# A nanobody against a Microbulbifer lysozyme inhibitor, mutant by mutant

The target was the membrane-bound inhibitor of c-type lysozyme from Microbulbifer, possibly a single domain of it: MRSLSFFSMLLGIGLIQACTMSAVPSKYQGHWAGDQESCSVSSSADSMTLASDRVLFTESSGQLMSSSQSDGNLHLIFNMQGEGETWRSEEVYSLNSGGQVLVRYTKNSTFKYFRCN

The starting binder was a nanobody of 118 residues: QVQLQESGGGLVQAGGSLRLSCAASGTIDYGYRIGWYRQAPGKEREFVATISRSGRTKYADSVKGRFTISRDNAKNTVYLQMNSLKPEDTAVYYCAVGSFDNGIPQYWGQGTQVTVSS

Folding the sequences together gives this model.
């Protein structure tokens, strides 16, 4: 009886889940582009900005709803908007060991990005 | 994963009309656009027109008022009605699909030749 209360309080440290709040890990954050030329164009069609709580593209943006990591991949869920439409996007991100190349997997597409500096 | 097949290209006299079709192998969903690009000999491929699933259209300035893009969602097919054709419209026309999160389309058809003679 009291041990279940303690387990409920330890699972009430599901505050760990609240403390892990939906955020993009810092190593994935930044300005990304499909080539170096796209890094220097502010309105480049082939660029992505990943922030802690959102993603920005030239013609769309998304609010982060979920962030989790599994076996070296990052799983993100966004509420997206653009061009008068809204949609949910479930995405998987793979970052190379040097942190300079990111592969983004969406339902129908795969995008390769290079980190912009 | 998405395959695109263009049809309806050909030879036409200036002032004439053509209708291009692009059949997609699957549904083009929200957050994506499908449209037309063209490439004339010795030139870069250029944007012509796009349409989103909700029906939002965009046109290159050079074709506004002459070309109309439309879609039939039940057939997964997009059409380009090209009126008042000019020799400058001569190009290979490509169907393409891209997400709103990238300005470079991810899927391309093989292309269909449009030749406008004077």
């Amino acid at each position: 009886m009291r041990s279940l209360s303690f387990f409920s309080m330890l699972l009430g440290i599901g505050l760990i889940q609240a403390c892990t709040m939906s955020a993009v890990p810092s190593k994935y954050q930044g300005h990304w582009a499909g080539d170096q030329e796209s890094c220097s164009v502010s309105s480049s069609a082939d660029s992505m900005t990943l922030a802690s709580d959102r993603v920005l593209f030239t013609e769309s943006s998304g609010q982060l709803m979920s962030s989790s990591q599994s076996d070296g991949n990052l799983h993100l869920i966004f509420n997206m908007q653009g061009e008068g439409e809204t949609w949910r996007s479930e995405e998987v991100y793979s970052l190379n060991s040097g942190g300079q190349v990111l592969v983004r997997y969406t339902k129908n597409s795969t995008f390769k990005y290079f980190r912009c500096n | 994963q998405v395959q695109l097949q263009e049809s309806g290209g050909g030879l036409v006299q200036a002032g004439g009309s053509l209708r291009l079709s692009c059949a997609a192998s699957g549904t083009i969903d929200y957050g994506y656009r499908i449209g037309w690009y063209r490439q004339a000999p010795g030139k870069e491929r250029e944007f012509v027109a796009t349409i989103s699933r909700s029906g939002r259209t965009k046109y290159a300035d050079s074709v506004k008022g002459r070309f109309t893009i439309s879609r039939d969602n039940a057939k997964n097919t997009v059409y380009l009605q090209m009126n008042s054709l000019k020799p400058e419209d001569t190009a290979v026309y490509y169907c393409a699909v891209g997400s709103f999160d990238n300005g470079i389309p991810q899927y391309w058809g093989q292309g269909t030749q449009v030749t406008v003679s004077s």

The site spanned strand residues of the target, including Glu85, Trp87, Arg104 and Phe111, and loop residues such as Asp46, Glu59, Glu83 and Asn108. The nanobody's CDR1 and CDR2 gathered mainly around the acidic Glu83 and Glu85, while CDR3 reached from Trp87 across to Phe111. Both chains are numbered sequentially, without an antibody numbering scheme.

All structures and outcomes here were computed, and none was measured. Each mutant was compared with the working design, meaning the best sequence up to that point.

## 1. Tyr32Asn

With Tyr32Asn in CDR1, the complex was predicted to form less readily. The tyrosine had hydrogen-bonded to the target's Ser109. Asparagine is also polar but much shorter, and may have lacked the reach, though the mutant could not be placed reliably enough to tell. The starting sequence remained the working design.

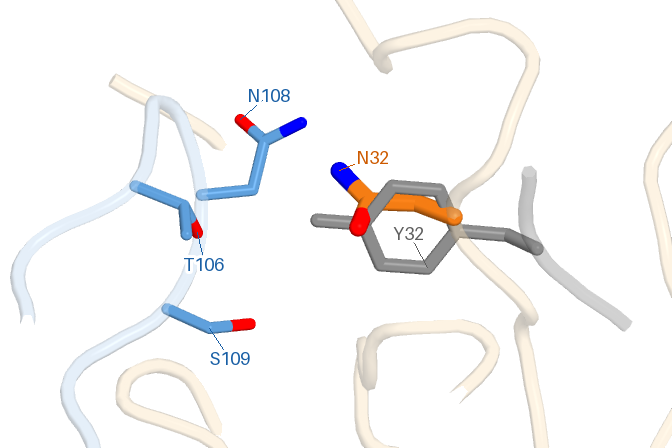
Tyr32Asn, with the old side chain in gray, the new one in orange, and the target's Thr106, Asn108 and Ser109 in blue. In every panel, a dashed line is a polar contact in that particular model; the description keeps to bonds found in a majority of the models.

## 2. Lys58His

As for Lys58His in CDR2, the binder was expected to bind worse. The lysine had only grazed the target's Glu59 and Glu83, and the mutant gave no dependable pose. A largely neutral histidine would offer less attraction to those carboxylates, so the charge may have mattered even at a distance. Lys58 stayed.

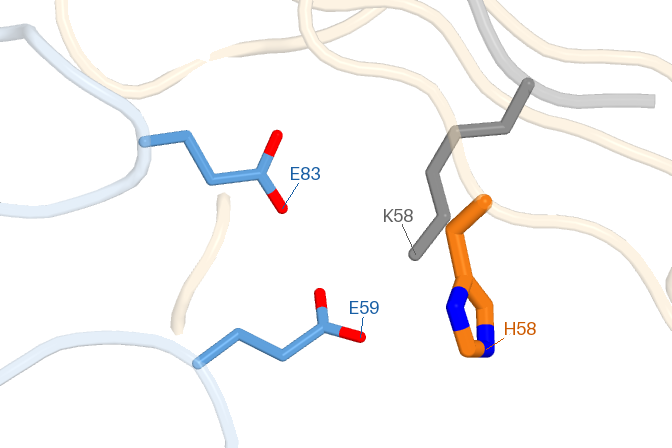
Lys58His beside the target's Glu59 and Glu83.

## 3. Tyr30His

In the model, Tyr30His probably left recognition of the target intact. This CDR1 tyrosine had rested against the target's Glu85, whereas histidine hydrogen-bonded to it and leaned on Trp87.

In CDR2, Ser52 and Ser54 lost side-chain hydrogen bonds to Glu85, while the Arg53 backbone gained one and Ser54 found the backbone of the target's Glu83. The exchanges seemed to cancel, and the mutation was not kept.

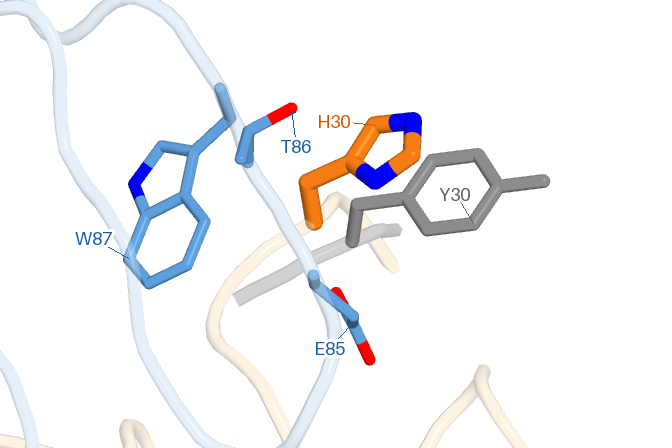
Tyr30His with the target's Glu85, Thr86 and Trp87.

## 4. Asn102His

The predicted grip of the Asn102His mutant tightened. In CDR3, asparagine had lain against the target's Asp46 and Phe111, and histidine kept both contacts while adding a hydrogen bond to Asp46. An imidazole plausibly suited this spot, since it can donate to a carboxylate and present a flat face to an aromatic ring.

Elsewhere, the binder's Tyr32 and the Arg53 backbone gained hydrogen bonds to the target's Asn108 and Glu85, respectively. This mutant became the working design.

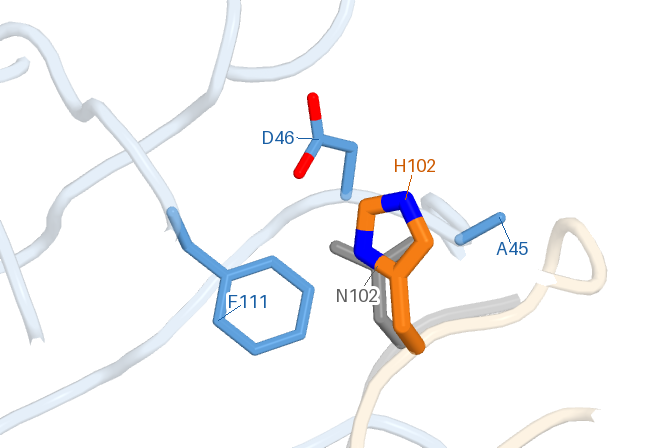
Asn102His with the target's Ala45, Asp46 and Phe111.

## 5. Gly103Pro

Gly103Pro, next door in CDR3, greatly improved the predicted affinity. Glycine had made a backbone-to-backbone hydrogen bond with the target's Ala45. Proline, which has no amide hydrogen, gave up that bond and settled against Asp46.

That exchange alone seemed small for such a gain. Replacing the most flexible residue with the most constrained may also have held the loop in a shape that fitted the site. The working design now carried Asn102His/Gly103Pro.

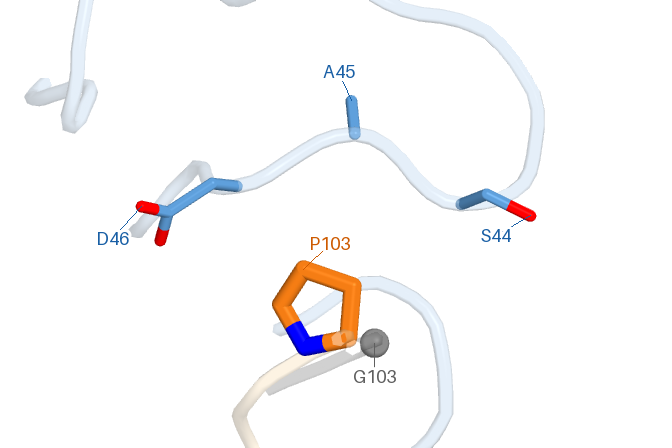
Gly103Pro against the target's Ser44, Ala45 and Asp46.

## 6. Ser52Arg

The model indicated that Ser52Arg weakened the interface. This CDR2 serine had hydrogen-bonded to the target's Glu85, while arginine lay against Glu83 and formed a salt bridge there. The binder's Ser54 also lost its side-chain bond to Glu85.

The binder's Arg56 and Lys58 already paired with Glu83 in the working design, so another cation probably added little and crowded the loop. Ser52 was retained.

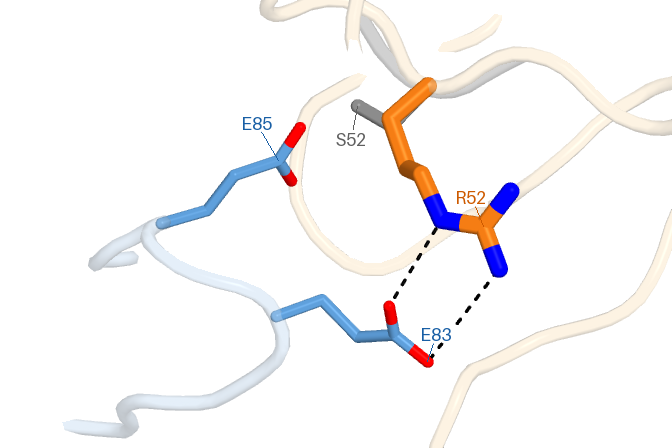
Ser52Arg near the target's Glu83 and Glu85.

## 7. Asp101Trp

With Asp101Trp, the modelled complex formed far less readily. This CDR3 aspartate had touched the target's Phe57 and made a salt bridge with Arg104, despite the like charge of Glu91 nearby. No trustworthy pose emerged for the mutant. Tryptophan removed the charge and added considerable bulk, and either could have been responsible. Asp101 stayed.

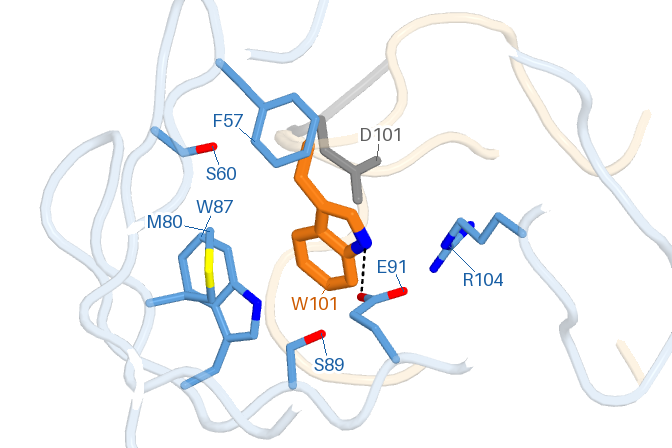
Asp101Trp among the target's Phe57, Ser60, Met80, Trp87, Ser89, Glu91 and Arg104.

## 8. His102Asn

His102Asn restored the original residue, now beside Pro103, and the binder was predicted to bind much worse. The contacts did not explain this, because asparagine, like histidine, hydrogen-bonded to the target's Asp46 and touched Phe111.

Histidine had now been favored with either glycine or proline as its neighbor, and evidently for more than that hydrogen bond. Its ring may simply have filled the space better. His102 was kept.

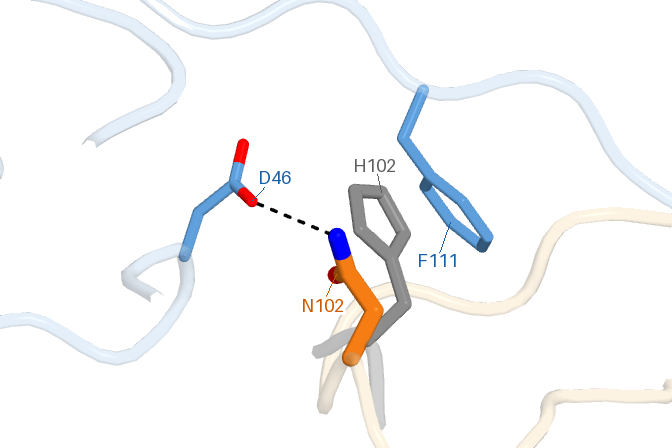
His102Asn with the target's Asp46 and Phe111.

## 9. Gln106His

According to the model, Gln106His probably impaired recognition. Both side chains lay against the target's Phe111, so the contacts offered no clear reason. The flexible glutamine may have adapted to that ring more easily than an imidazole could from this CDR3 position. The working design kept Gln106.

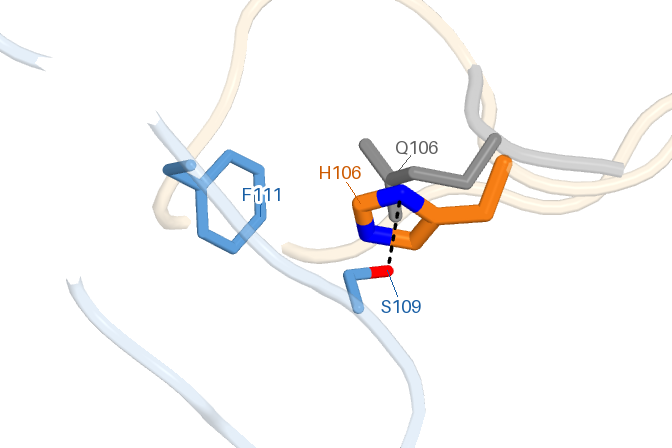
Gln106His near the target's Ser109 and Phe111.

## 10. Tyr30Gln

The Tyr30Gln mutant's computed hold on the target loosened. Glutamine left the target's Glu85 for Trp87. The binder's Ser54 lost its side-chain bond to Glu85, and its Asp29 gained a salt bridge with the target's Lys107.

Histidine at position 30 had also cost that serine bond, without a penalty, but had itself stayed on Glu85. Losing the direct contact therefore seemed the likelier cause, and Tyr30 remained.

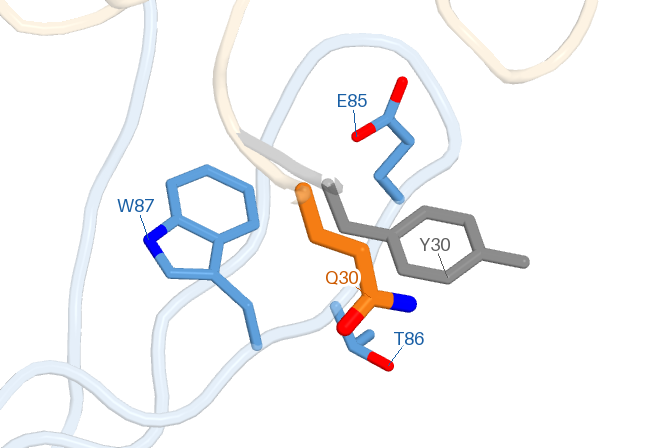
Tyr30Gln beside the target's Glu85, Thr86 and Trp87.

## 11. Pro103Leu

Pro103Leu lowered the expected affinity. Where proline had rested on the target's Asp46, leucine reached Ser44, Thr58 and Glu59. It touched more residues, but these were polar partners for a greasy side chain, and the loop had presumably lost proline's restraint. Pro103 was retained.

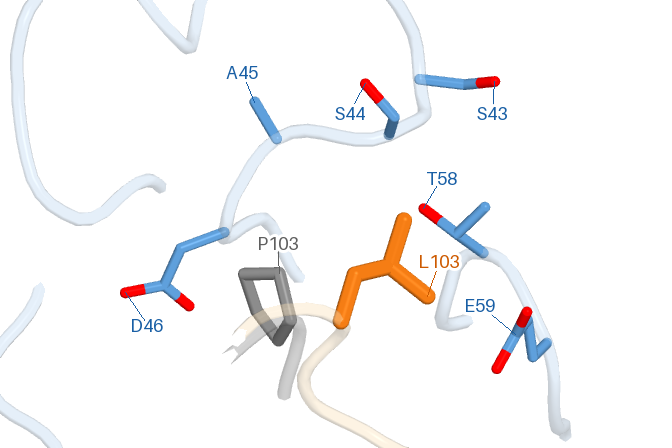
Pro103Leu with the target's Ser43, Ser44, Ala45, Asp46, Thr58 and Glu59.

## 12. Tyr107Trp

The calculation suggested that Tyr107Trp left the interface about as strong as before. This CDR3 tyrosine had lain against the target's Asn108 and hydrogen-bonded to its backbone. Tryptophan preserved the packing without the bond, implying that the hydroxyl contributed little. With nothing gained, the working design was unchanged.

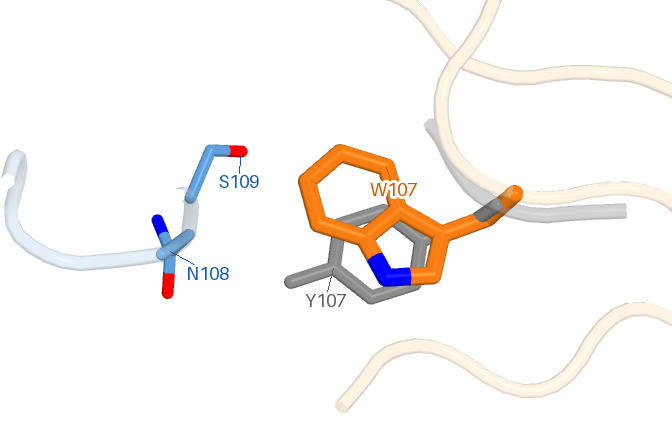
Tyr107Trp beside the target's Asn108 and Ser109.

## 13. Tyr107Ser

With Tyr107Ser, the complex was predicted to form about as readily. Serine made no lasting contact with the target, giving up both the packing and the hydrogen bond at Asn108. Even the ring thus appeared dispensable, a reminder that a visible contact need not contribute much. The mutation was not carried forward.

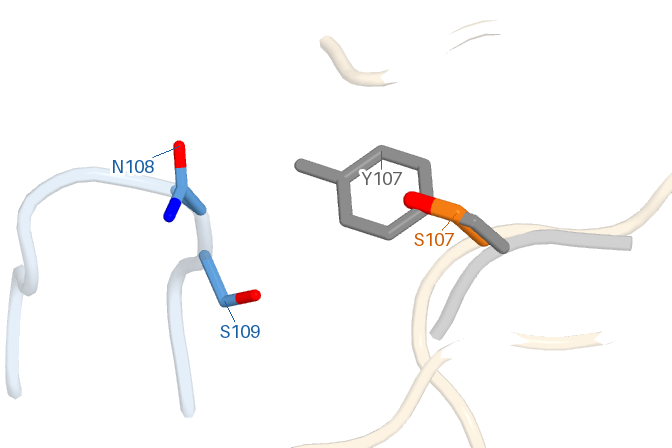
Tyr107Ser with the target's Asn108 and Ser109.

## 14. Tyr30Asp

As for Tyr30Asp, predicted binding was worse. Like glutamine, aspartate moved from the target's Glu85 to Trp87, and here charge repulsion may have contributed.

The binder's Asp29 gained a salt bridge to the target's Lys107 and a hydrogen bond to Asn108, but its Tyr32 and Ser54 lost side-chain bonds to Asn108 and Glu85, respectively. The new contacts apparently did not compensate, and Tyr30 stayed.

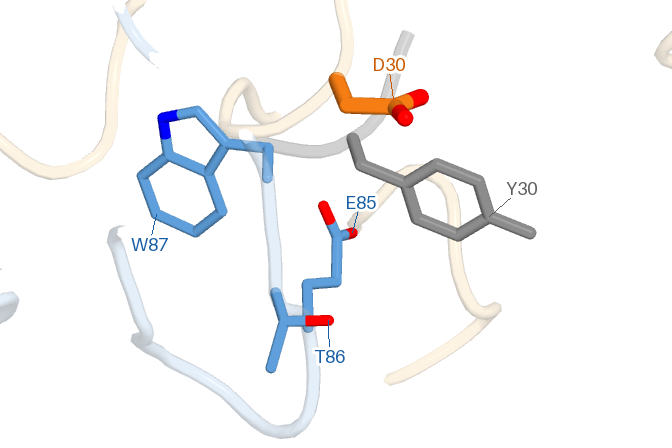
Tyr30Asp near the target's Glu85, Thr86 and Trp87.

## 15. Arg56Trp

In the model, Arg56Trp probably impaired recognition severely. This CDR2 arginine had both lain along the target's Glu83 and formed a salt bridge with it. Tryptophan kept only the packing, and the binder's Lys58 lost its own salt bridge to Glu83 as well.

Together with Lys58His, this suggested that the acidic patch needed positive partners, for which bulk was no substitute. Arg56 was kept.

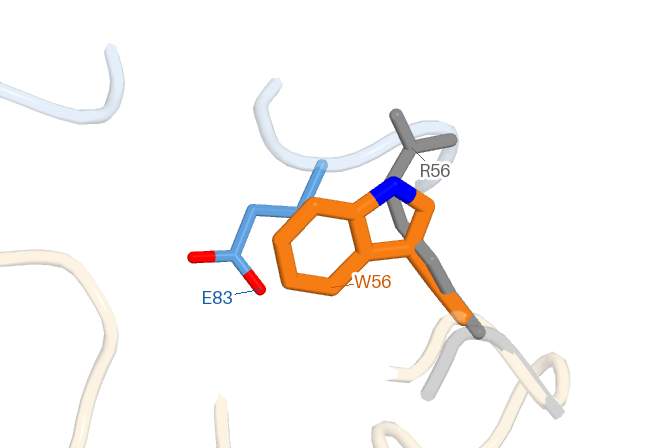
Arg56Trp against the target's Glu83.

## 16. Tyr107Pro

The modelled grip of the Tyr107Pro mutant loosened sharply. Proline had no persistent contact with the target's Asn108, but neither had serine, which was tolerated.

This time the binder's Gln106 also came off the target's Phe111, and the Phe100 backbone found a new hydrogen bond to the target's Ser60. Proline had probably distorted the backbone near the end of CDR3 and shifted the loop. Tyr107 remained.

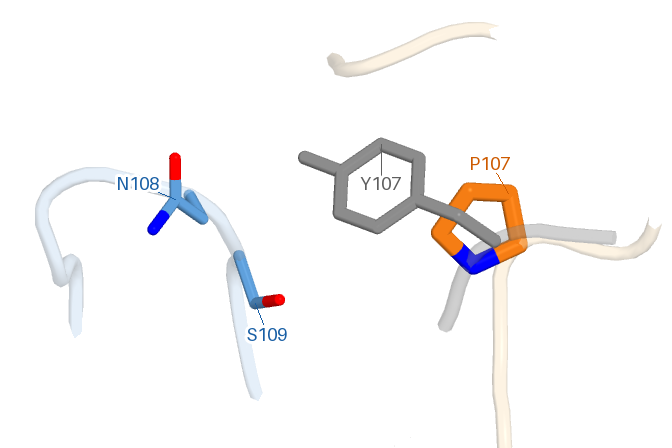
Tyr107Pro near the target's Asn108 and Ser109.

## 17. Tyr30Trp

Tyr30Trp reduced the predicted affinity. The larger ring left the target's Glu85 for Asn108. The binder's Gly31 and Ser52 lost hydrogen bonds to Glu85, and Tyr32 lost its bond to Asn108, although Asp29 and Arg53 gained salt bridges to the target's Lys107 and Glu85, respectively.

Aromatic character alone was evidently insufficient. Of the replacements here, only histidine, tested on the starting sequence, had stayed on Glu85 and held its ground. Tyr30 was retained.

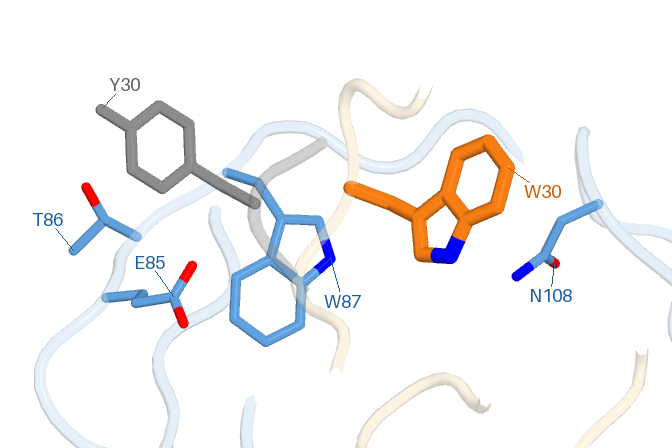
Tyr30Trp with the target's Glu85, Thr86, Trp87 and Asn108.

## 18. Pro103Thr

The model indicated that Pro103Thr greatly weakened the interface. Threonine touched the target's Ala45 instead of Asp46. The binder's Asp101 no longer sat close to the target's Glu91, but any relief from repulsion did not rescue the mutant.

Glycine, leucine and threonine all lacked proline's ring and its contact with Asp46, which supported a role for loop shape. Pro103 stayed.

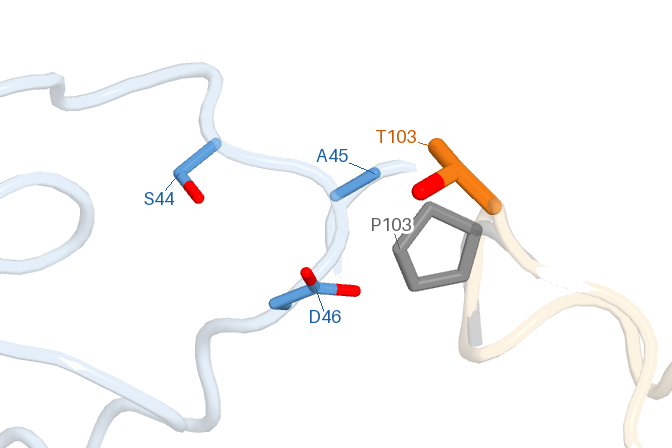
Pro103Thr beside the target's Ser44, Ala45 and Asp46.

## 19. Ser54Asn

With Ser54Asn in CDR2, the complex was expected to form about as readily. Asparagine preserved the packing and the backbone hydrogen bond to the target's Glu85, but traded serine's side-chain bond to that residue for bonds to the backbone of Glu83 and Gly84. One small polar residue seemed to serve as well as the other, and the mutation was not adopted.

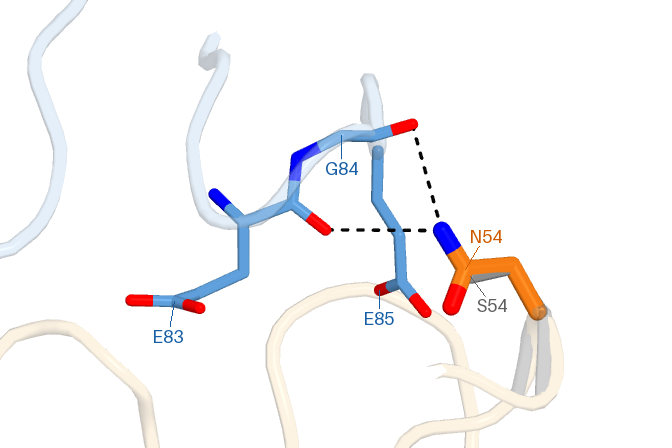
Ser54Asn with the target's Glu83, Gly84 and Glu85.

## The final design

The best design overall was Asn102His/Gly103Pro: QVQLQESGGGLVQAGGSLRLSCAASGTIDYGYRIGWYRQAPGKEREFVATISRSGRTKYADSVKGRFTISRDNAKNTVYLQMNSLKPEDTAVYYCAVGSFDHPIPQYWGQGTQVTVSS

It was predicted to bind far better than the starting nanobody, although confidence in its modelled interface was only moderate.

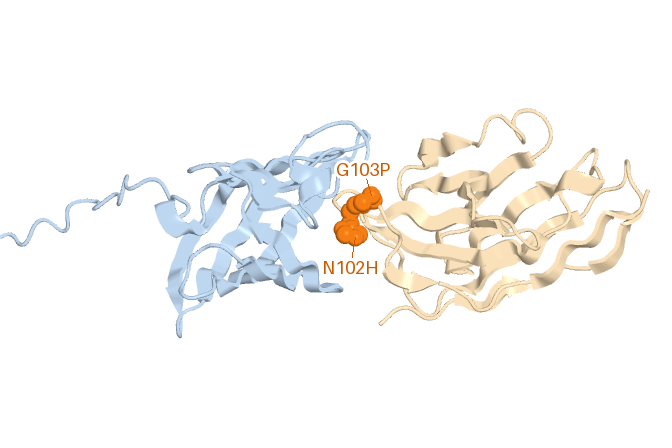
The final complex, with the target in pale blue, the binder in pale orange, and the side chains of His102 and Pro103 as orange spheres.

## What the predictions favored for this target

In CDR3, the predictions favored a small acidic Asp101 opposite the target's Arg104, His102 against Asp46 and Phe111, a rigid Pro103 on Asp46, and a flexible Gln106 on Phe111. The binder's Phe100 covered the target's Gly82, Glu83, Glu85 and Trp87, but was never mutated, so its contribution remained untested.

At the target's Glu83, they favored positive charge from Arg56 and Lys58. Around Glu85, they favored serine at binder position 52, serine or asparagine at 54, and tyrosine or possibly histidine at 30, where staying on that glutamate seemed to matter. Tyrosine was preferred to the shorter asparagine at 32, facing the target's Asn108 and Ser109.

The changes to avoid, on these predictions, were removing the charged partners, adding arginine at 52, replacing His102 or Pro103, and putting proline at 107, a position that otherwise accepted both large and small side chains. New salt bridges did not reliably help when existing contacts were displaced along the way.